The binder covers a surface of an insect (Pterygota) glutathione S-transferase epsilon made of two loops and parts of the neighbouring helices, where nonpolar side chains lie among acidic and basic ones. The binder is a helical minibinder of 92 residues.

Target sequence: MAPTLYMIRYSQPVRATLMTIRAIDLDVELKEVNLIEKKQLSSDYTKLNPQHTVPTLVEEDGFTLWDSHAIMAYLVEKYGKDDSLYPKDLRKRAIINQRLHFENGILFPYTMAIIRPIIYEGEKTVPRDKADKVREAYSFLEKFLEGKNWVAGDAVSVADFSIISSITTMDVVVPVDTKTCPNVASWIKRMEKLPYYDENKKGLDQIRQIIEEKLK

Starting design: SALTEEENINAMLEAIREENAEAFLDLFDQSVALMMLIRRAGSDAGSLSSFLESASEEQFDEFKDGMADHFREQGASEEDIDRLLELLERMR

Folding the sequences together gives this model.
Amino acid sequence: MAPTLYMIRYSQPVRATLMTIRAIDLDVELKEVNLIEKKQLSSDYTKLNPQHTVPTLVEEDGFTLWDSHAIMAYLVEKYGKDDSLYPKDLRKRAIINQRLHFENGILFPYTMAIIRPIIYEGEKTVPRDKADKVREAYSFLEKFLEGKNWVAGDAVSVADFSIISSITTMDVVVPVDTKTCPNVASWIKRMEKLPYYDENKKGLDQIRQIIEEKLK
Amino acid sequence: SALTEEENINAMLEAIREENAEAFLDLFDQSVALMMLIRRAGSDAGSLSSFLESASEEQFDEFKDGMADHFREQGASEEDIDRLLELLERMR
């Protein structure tokens, strides 16, 4: 029986997880949890995941895991044909983990500080200080990509999947400037050529549409 | 804290009437809806200043139409919309 992933496609960490699942060719049952309707706060879901977040992975034997970075690492190690997306090499993995912490500690919180007020609280502008933090985060990513094709080095990894989901979401509300961040722009185009990138694009199109409806 | 849409539009109209391009550019970049007009015009620019510097005539014309429509929806007078469009031309 296939593992189950509780998800909603427009969620950044879900998109990162779905790209990982497709990249390792894993069959997974998808169950939607509507975050706008706050279905993640139901007693049934909070018994499953007390942090009431998506994605949540549940395996046949009842093993339950949440946080997209934990899920992605687990799925690559358990079901991957090789370790290329999350190498066992100590230093390669250390850099990937560093980039994943950059996403968790900087990109995701900065994105949510802008997006959630728009979706849930009727805000239609981005304060200058929040936009400046996002642009600074873009400049860090620009430097990580200097002389490199991928965010953590010479090969694509789960860090690329996580960071592209955040960057493309942030880009909806604080656009990446291709003049000041040409490495980020080139990397986005490189990510778009991956066969499993559609798992990011489908959800990105959904969150863009949701944001656009809130701005009317 | 974020400006309301009304506060931002009113501040932009004041900047337009004062011919204060610097204030206008800053206020524009804070509006999510206005920044989306740059993308709808087919540009990858990350600010109004960058867009004005790089846009084709077709992109700029599409952008101007979107700007006029947006300000009209927000209650701006046709006189203020004309001033808006003149300011955009001058900044280009």

All structures and outcomes described here are model-based predictions, and none has been checked by experiment.

In the starting design, the binder's L3, Q30 and V32 hydrogen-bond to the target loop that runs through K124, T125 and V126. Binder helix 3 lays V32, M35 and M36 against the target's V173, P175, E212 and L215, while binder D44, S50 and E53 meet target residues D177 to K179. Each step makes one substitution in the working design, the best one found up to that point.

## Step 1: S47T

S47T is expected to improve binding. Binder S47 sits in the loop before helix 4 and only grazes target D177. Threonine keeps that light contact and also comes just within reach of target R135.

Threonine retains the hydroxyl of serine and adds a methyl group, which may fill a little space or steady the loop. Contacts this faint do not establish the cause of the gain. S47T is carried into the working design.

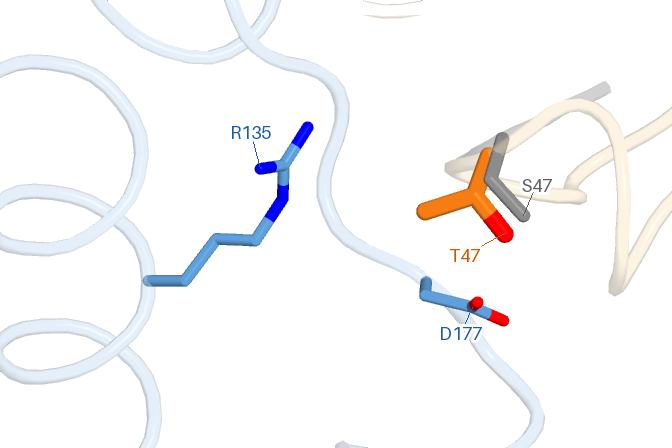
S47T beside target R135 and D177, with the old side chain in gray, the new one in orange and the target's residues in blue. Throughout, dashed lines are the polar contacts of just the one model drawn; some don't hold up in repeat predictions, and the text doesn't count them.

## Step 2: V32P

With V32P in place, the binder is predicted to fall far short of the working design. V32, at the start of binder helix 3, forms a backbone-to-backbone hydrogen bond with target K124 and rests against T125, V173 and L215. Proline keeps the packing and extends it to V126, and binder Q30 settles against target R128, but the hydrogen bond disappears.

Proline has no amide hydrogen to donate, and the extra packing apparently cannot make up for the missing backbone link. V32 stays.

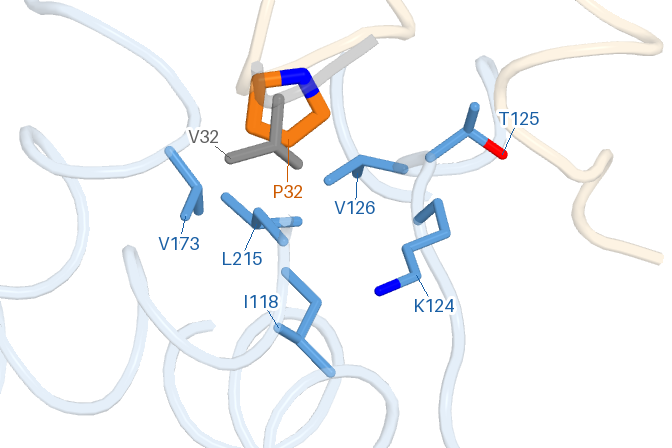
V32P among target I118, K124, T125, V126, V173 and L215.

## Step 3: A45V

In the model, A45V seems to hurt binding badly. A45, in the binder loop after helix 3, brushes target P175, V176 and D177. Valine does the same and marginally reaches K179, without forming any firm interaction.

So small a change in contacts does not account for so large a loss. One possibility is that a bulkier, branched side chain hinders the loop from lying close to the target. The substitution is dropped.

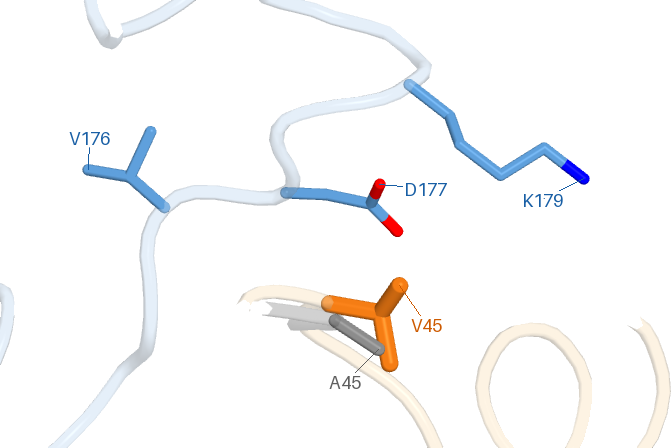
A45V near target V176, D177 and K179.

## Step 4: R39Y

R39Y is expected to weaken binding severely. R39, on binder helix 3, forms a salt bridge with target D171. Tyrosine gives up that bridge and leans against target R208 instead.

An aromatic ring can pack well against arginine, but it offers no positive charge to an aspartate. The result suggests that pairing with D171 is worth much more than the replacement contact, and R39 is retained.

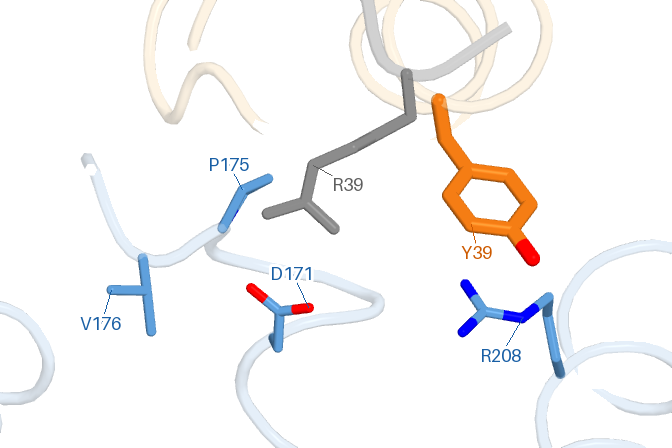
R39Y with target D171, P175, V176 and R208.

## Step 5: S31T

With S31T in place, the binder underperforms the working design in the prediction. Serine and threonine at this binder loop position both make only glancing contact with target K124 and T125. The differences appear elsewhere: binder A2 leaves target P127, L3 loses its backbone hydrogen bond to T125, and N8 no longer packs against T125.

The added methyl group may displace the binder's N-terminal segment from the target loop. The same exchange that is favored at position 47 is thus unfavorable here, and S31 remains.

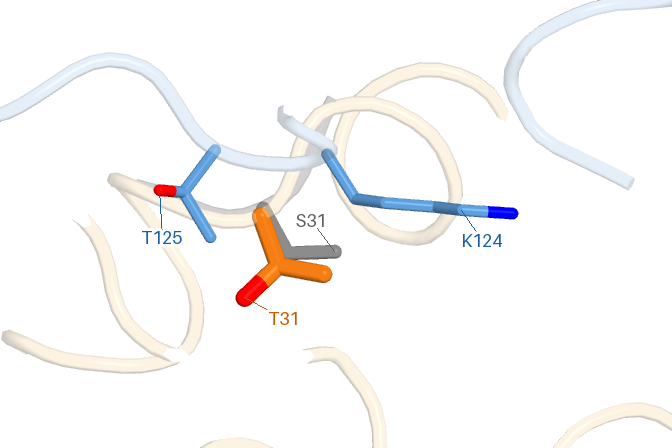
S31T next to target K124 and T125.

## Step 6: A45Q

A45Q seems to hurt predicted binding. In place of alanine's light contacts with target P175, V176 and D177, glutamine reaches out to form a hydrogen bond with T178.

The loss is smaller than with valine, perhaps because glutamine is flexible and finds a polar partner. Both replacements are larger than alanine and both fare worse, which suggests that this binder loop prefers a small residue even when a new hydrogen bond is available. A45 is kept.

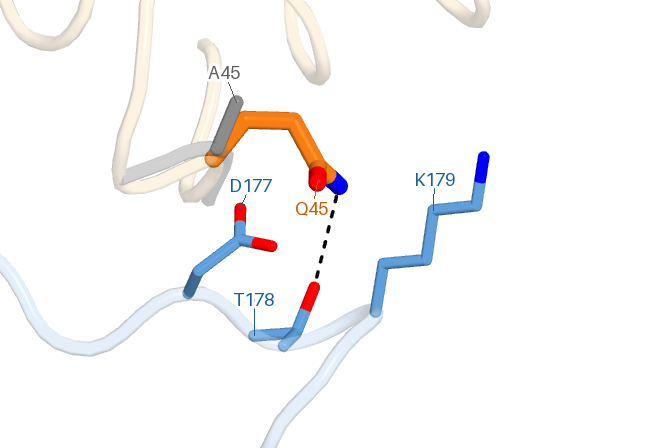
A45Q alongside target D177, T178 and K179.

## Step 7: S50D

S50D is expected to weaken binding sharply. S50, on binder helix 4, hydrogen-bonds to target D177. With aspartate there, the model finds no reliable placement for the binder, so the new contacts cannot be described.

A serine hydroxyl can donate a hydrogen bond to a carboxylate. Aspartate normally cannot, and it would bring a second negative charge close to D177, which plausibly explains the loss. The working design keeps S50.

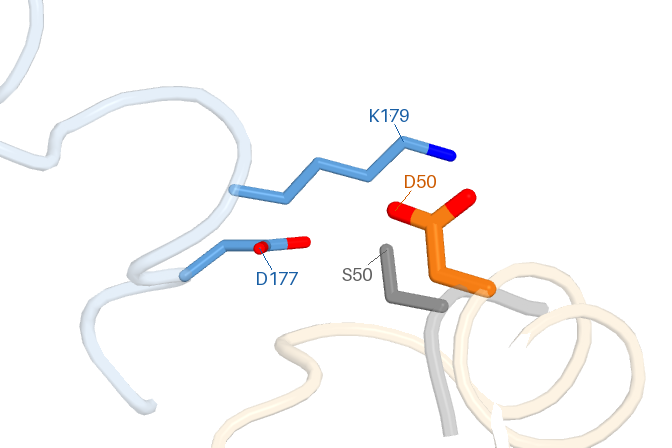
S50D with target D177 and K179.

## Step 8: V32A

With V32A in place, the modelled binder does far worse than the working design. Valine supplies the backbone hydrogen bond to target K124 and the packing against T125, V173 and L215. The alanine variant yields no trustworthy binding arrangement.

Alanine still has its amide hydrogen but lacks two of valine's methyl groups. Read alongside the proline result, this suggests that binder position 32 needs both a backbone donor and enough nonpolar bulk to fill the site. Valine offers both and stays.

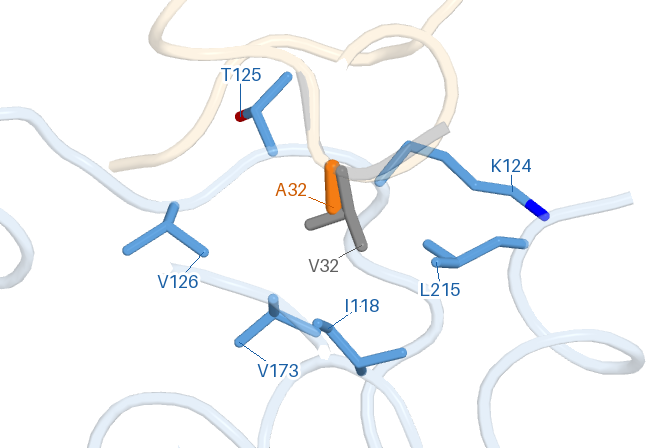
V32A surrounded by target I118, K124, T125, V126, V173 and L215.

## Step 9: D26R

By the model's estimate, D26R seems very damaging to binding. D26, on binder helix 2, lies against target R128 and forms a salt bridge with it. Arginine still packs there, but now puts a positive charge next to another positive charge.

Because the packing survives, the switch from attraction to repulsion is the likely cause. The substitution is not adopted.

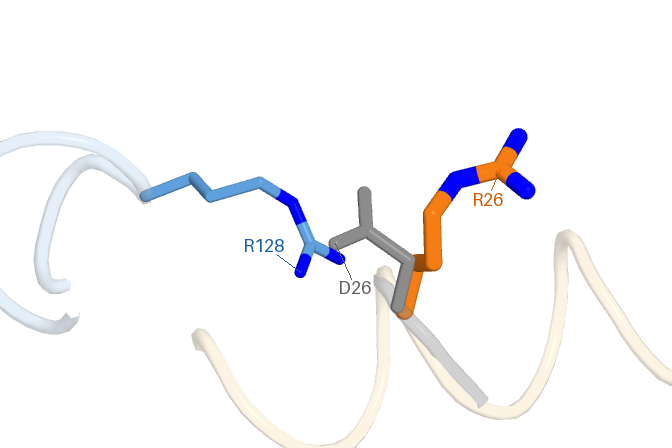
D26R beside target R128.

## Step 10: M36Q

M36Q is expected to weaken binding greatly. M36, on binder helix 3, packs against E212 and L215 in the target's C-terminal helix. Glutamine barely reaches those residues or nearby V172.

The two side chains are similar in length, but glutamine ends in a polar amide that is costly to remove from water. It is probably a poor partner for leucine and the aliphatic stem of glutamate. M36 stays.

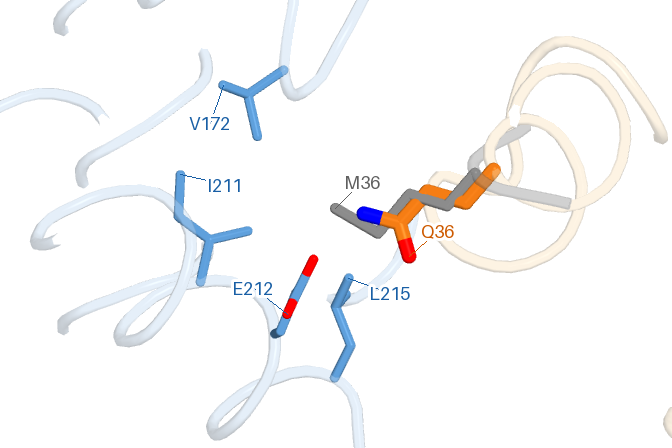
M36Q near target V172, I211, E212 and L215.

## Step 11: E5I

With E5I in place, the binder is predicted to trail the working design. E5, on binder helix 1, packs against target K124, as does isoleucine. Elsewhere, binder V32 loses its backbone hydrogen bond to K124, and D26 stops packing against target R128.

E5 forms a salt bridge with K124 in the starting design, though not in the working design, so a broken bridge is not the evident cause. A flexible acidic side chain may simply hold this lysine and its loop in position better than a branched nonpolar one. E5 is retained.

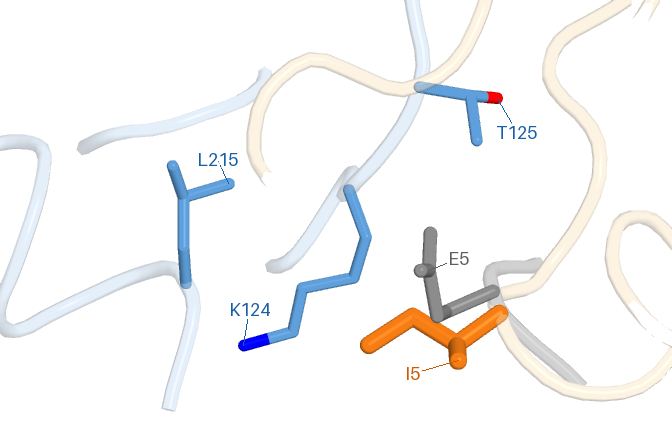
E5I with target K124, T125 and L215.

## Step 12: M36D

M36D seems to hurt computed binding heavily. Methionine's contacts are with target E212 and L215, whereas the aspartate variant cannot be placed on the target with any confidence.

Aspartate is short and charged, so it would be expected to leave L215 uncovered and to repel E212. Together with glutamine, it points to a need for a long nonpolar side chain at binder position 36. The working design is unchanged.

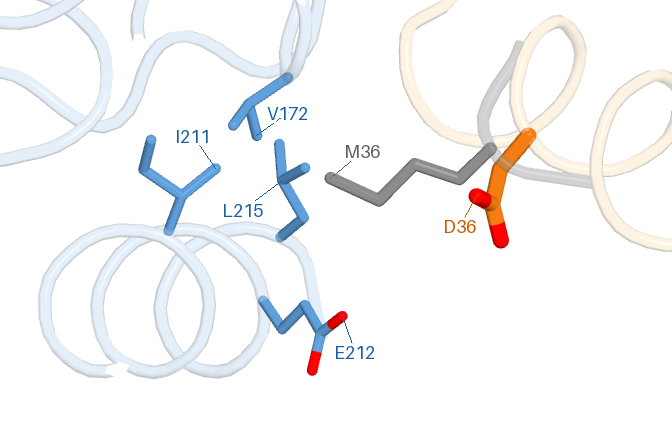
M36D among target V172, I211, E212 and L215.

## Step 13: D29E

D29E is expected to strengthen binding. D29, on binder helix 2, only skims target R135, while glutamate forms a salt bridge with it.

The charge is the same, but the side chain is longer by one methylene group. That extra reach appears to bring the carboxylate within pairing distance of the arginine. D29E joins S47T in the working design.

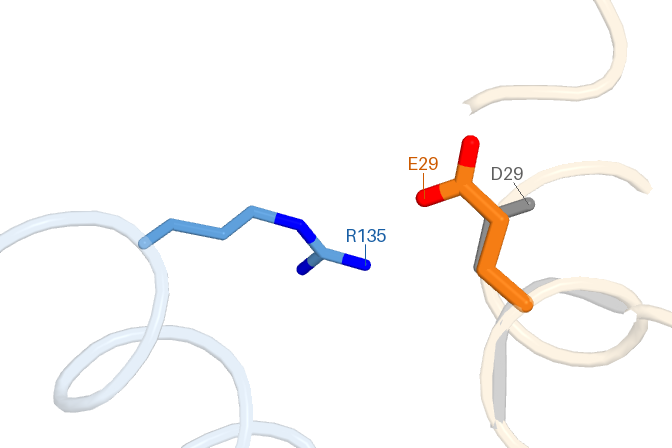
D29E beside target R135.

## Step 14: V32P

With V32P in place, now on a background that includes E29, the binder is again predicted to lag far behind the working design. As before, proline packs against target T125, V173 and L215 and adds V126, but forfeits the backbone hydrogen bond to K124.

The new salt bridge to R135 does not rescue the substitution, which supports the view that this backbone link matters in its own right. V32 is kept.

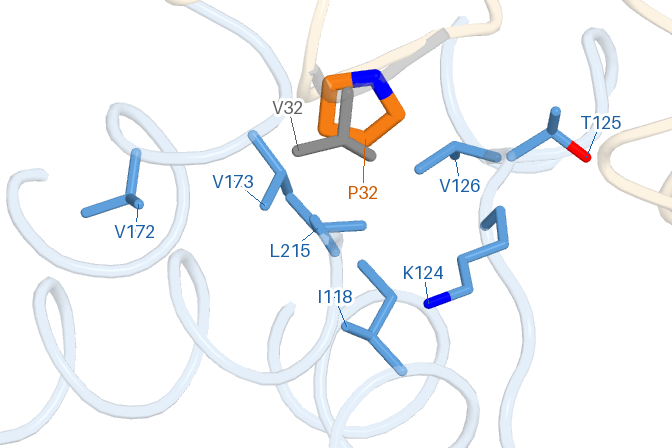
V32P with target I118, K124, T125, V126, V172, V173 and L215.

## Step 15: M35L

M35L seems to make little difference to predicted binding. Methionine and leucine at this position on binder helix 3 both pack against target P175. Elsewhere, binder T47 gains a backbone hydrogen bond to target D177, while V32 loses its packing against T125.

Either nonpolar side chain appears able to cover the proline ring, and the two other changes may offset each other. With no clear gain, M35 remains.

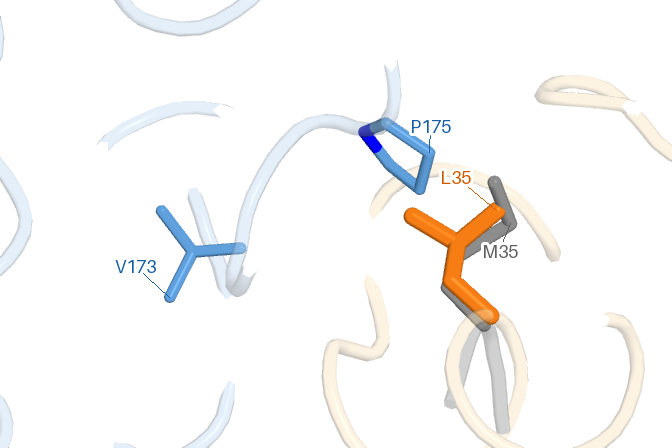
M35L next to target V173 and P175.

## The resulting design

The best design overall carries D29E/S47T. It is predicted to bind far better than the starting design, and its interface is modelled with confidence.

Final sequence: SALTEEENINAMLEAIREENAEAFLDLFEQSVALMMLIRRAGSDAGTLSSFLESASEEQFDEFKDGMADHFREQGASEEDIDRLLELLERMR

Besides the E29 bridge to target R135, it shows contacts absent at the start from binder residues that were never substituted. These include a salt bridge from R40 to target E212, a hydrogen bond from R39 to the backbone of V176, and a backbone hydrogen bond from G46 to D177.

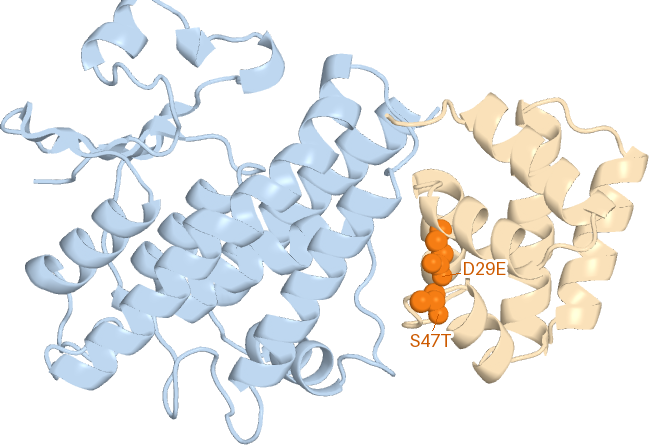
The whole final complex, with the target in pale blue, the binder in pale orange and the side chains that differ from the start as orange spheres.

## What this target wants from a binder

The predictions favor a nonpolar center on binder helix 3. Position 32 does best as valine, which packs against target V173 and L215 while its backbone bonds to K124. Position 36 suits a long nonpolar side chain such as methionine against E212 and L215, and position 35 accepts methionine or leucine over P175.

Around that center, they favor complementary partners for the target's charges: binder D26 for R128, the longer E29 for R135, R39 for D171, the S50 hydroxyl for D177, and E5 beside K124. In the binder's loops, they prefer serine at 31, alanine at 45 and threonine at 47.

The changes they disfavor are proline or alanine at 32, polar or charged residues at 36, like charges facing target R128 or D177, loss of the positive charge at 39, isoleucine at 5, and added bulk at 31 or 45.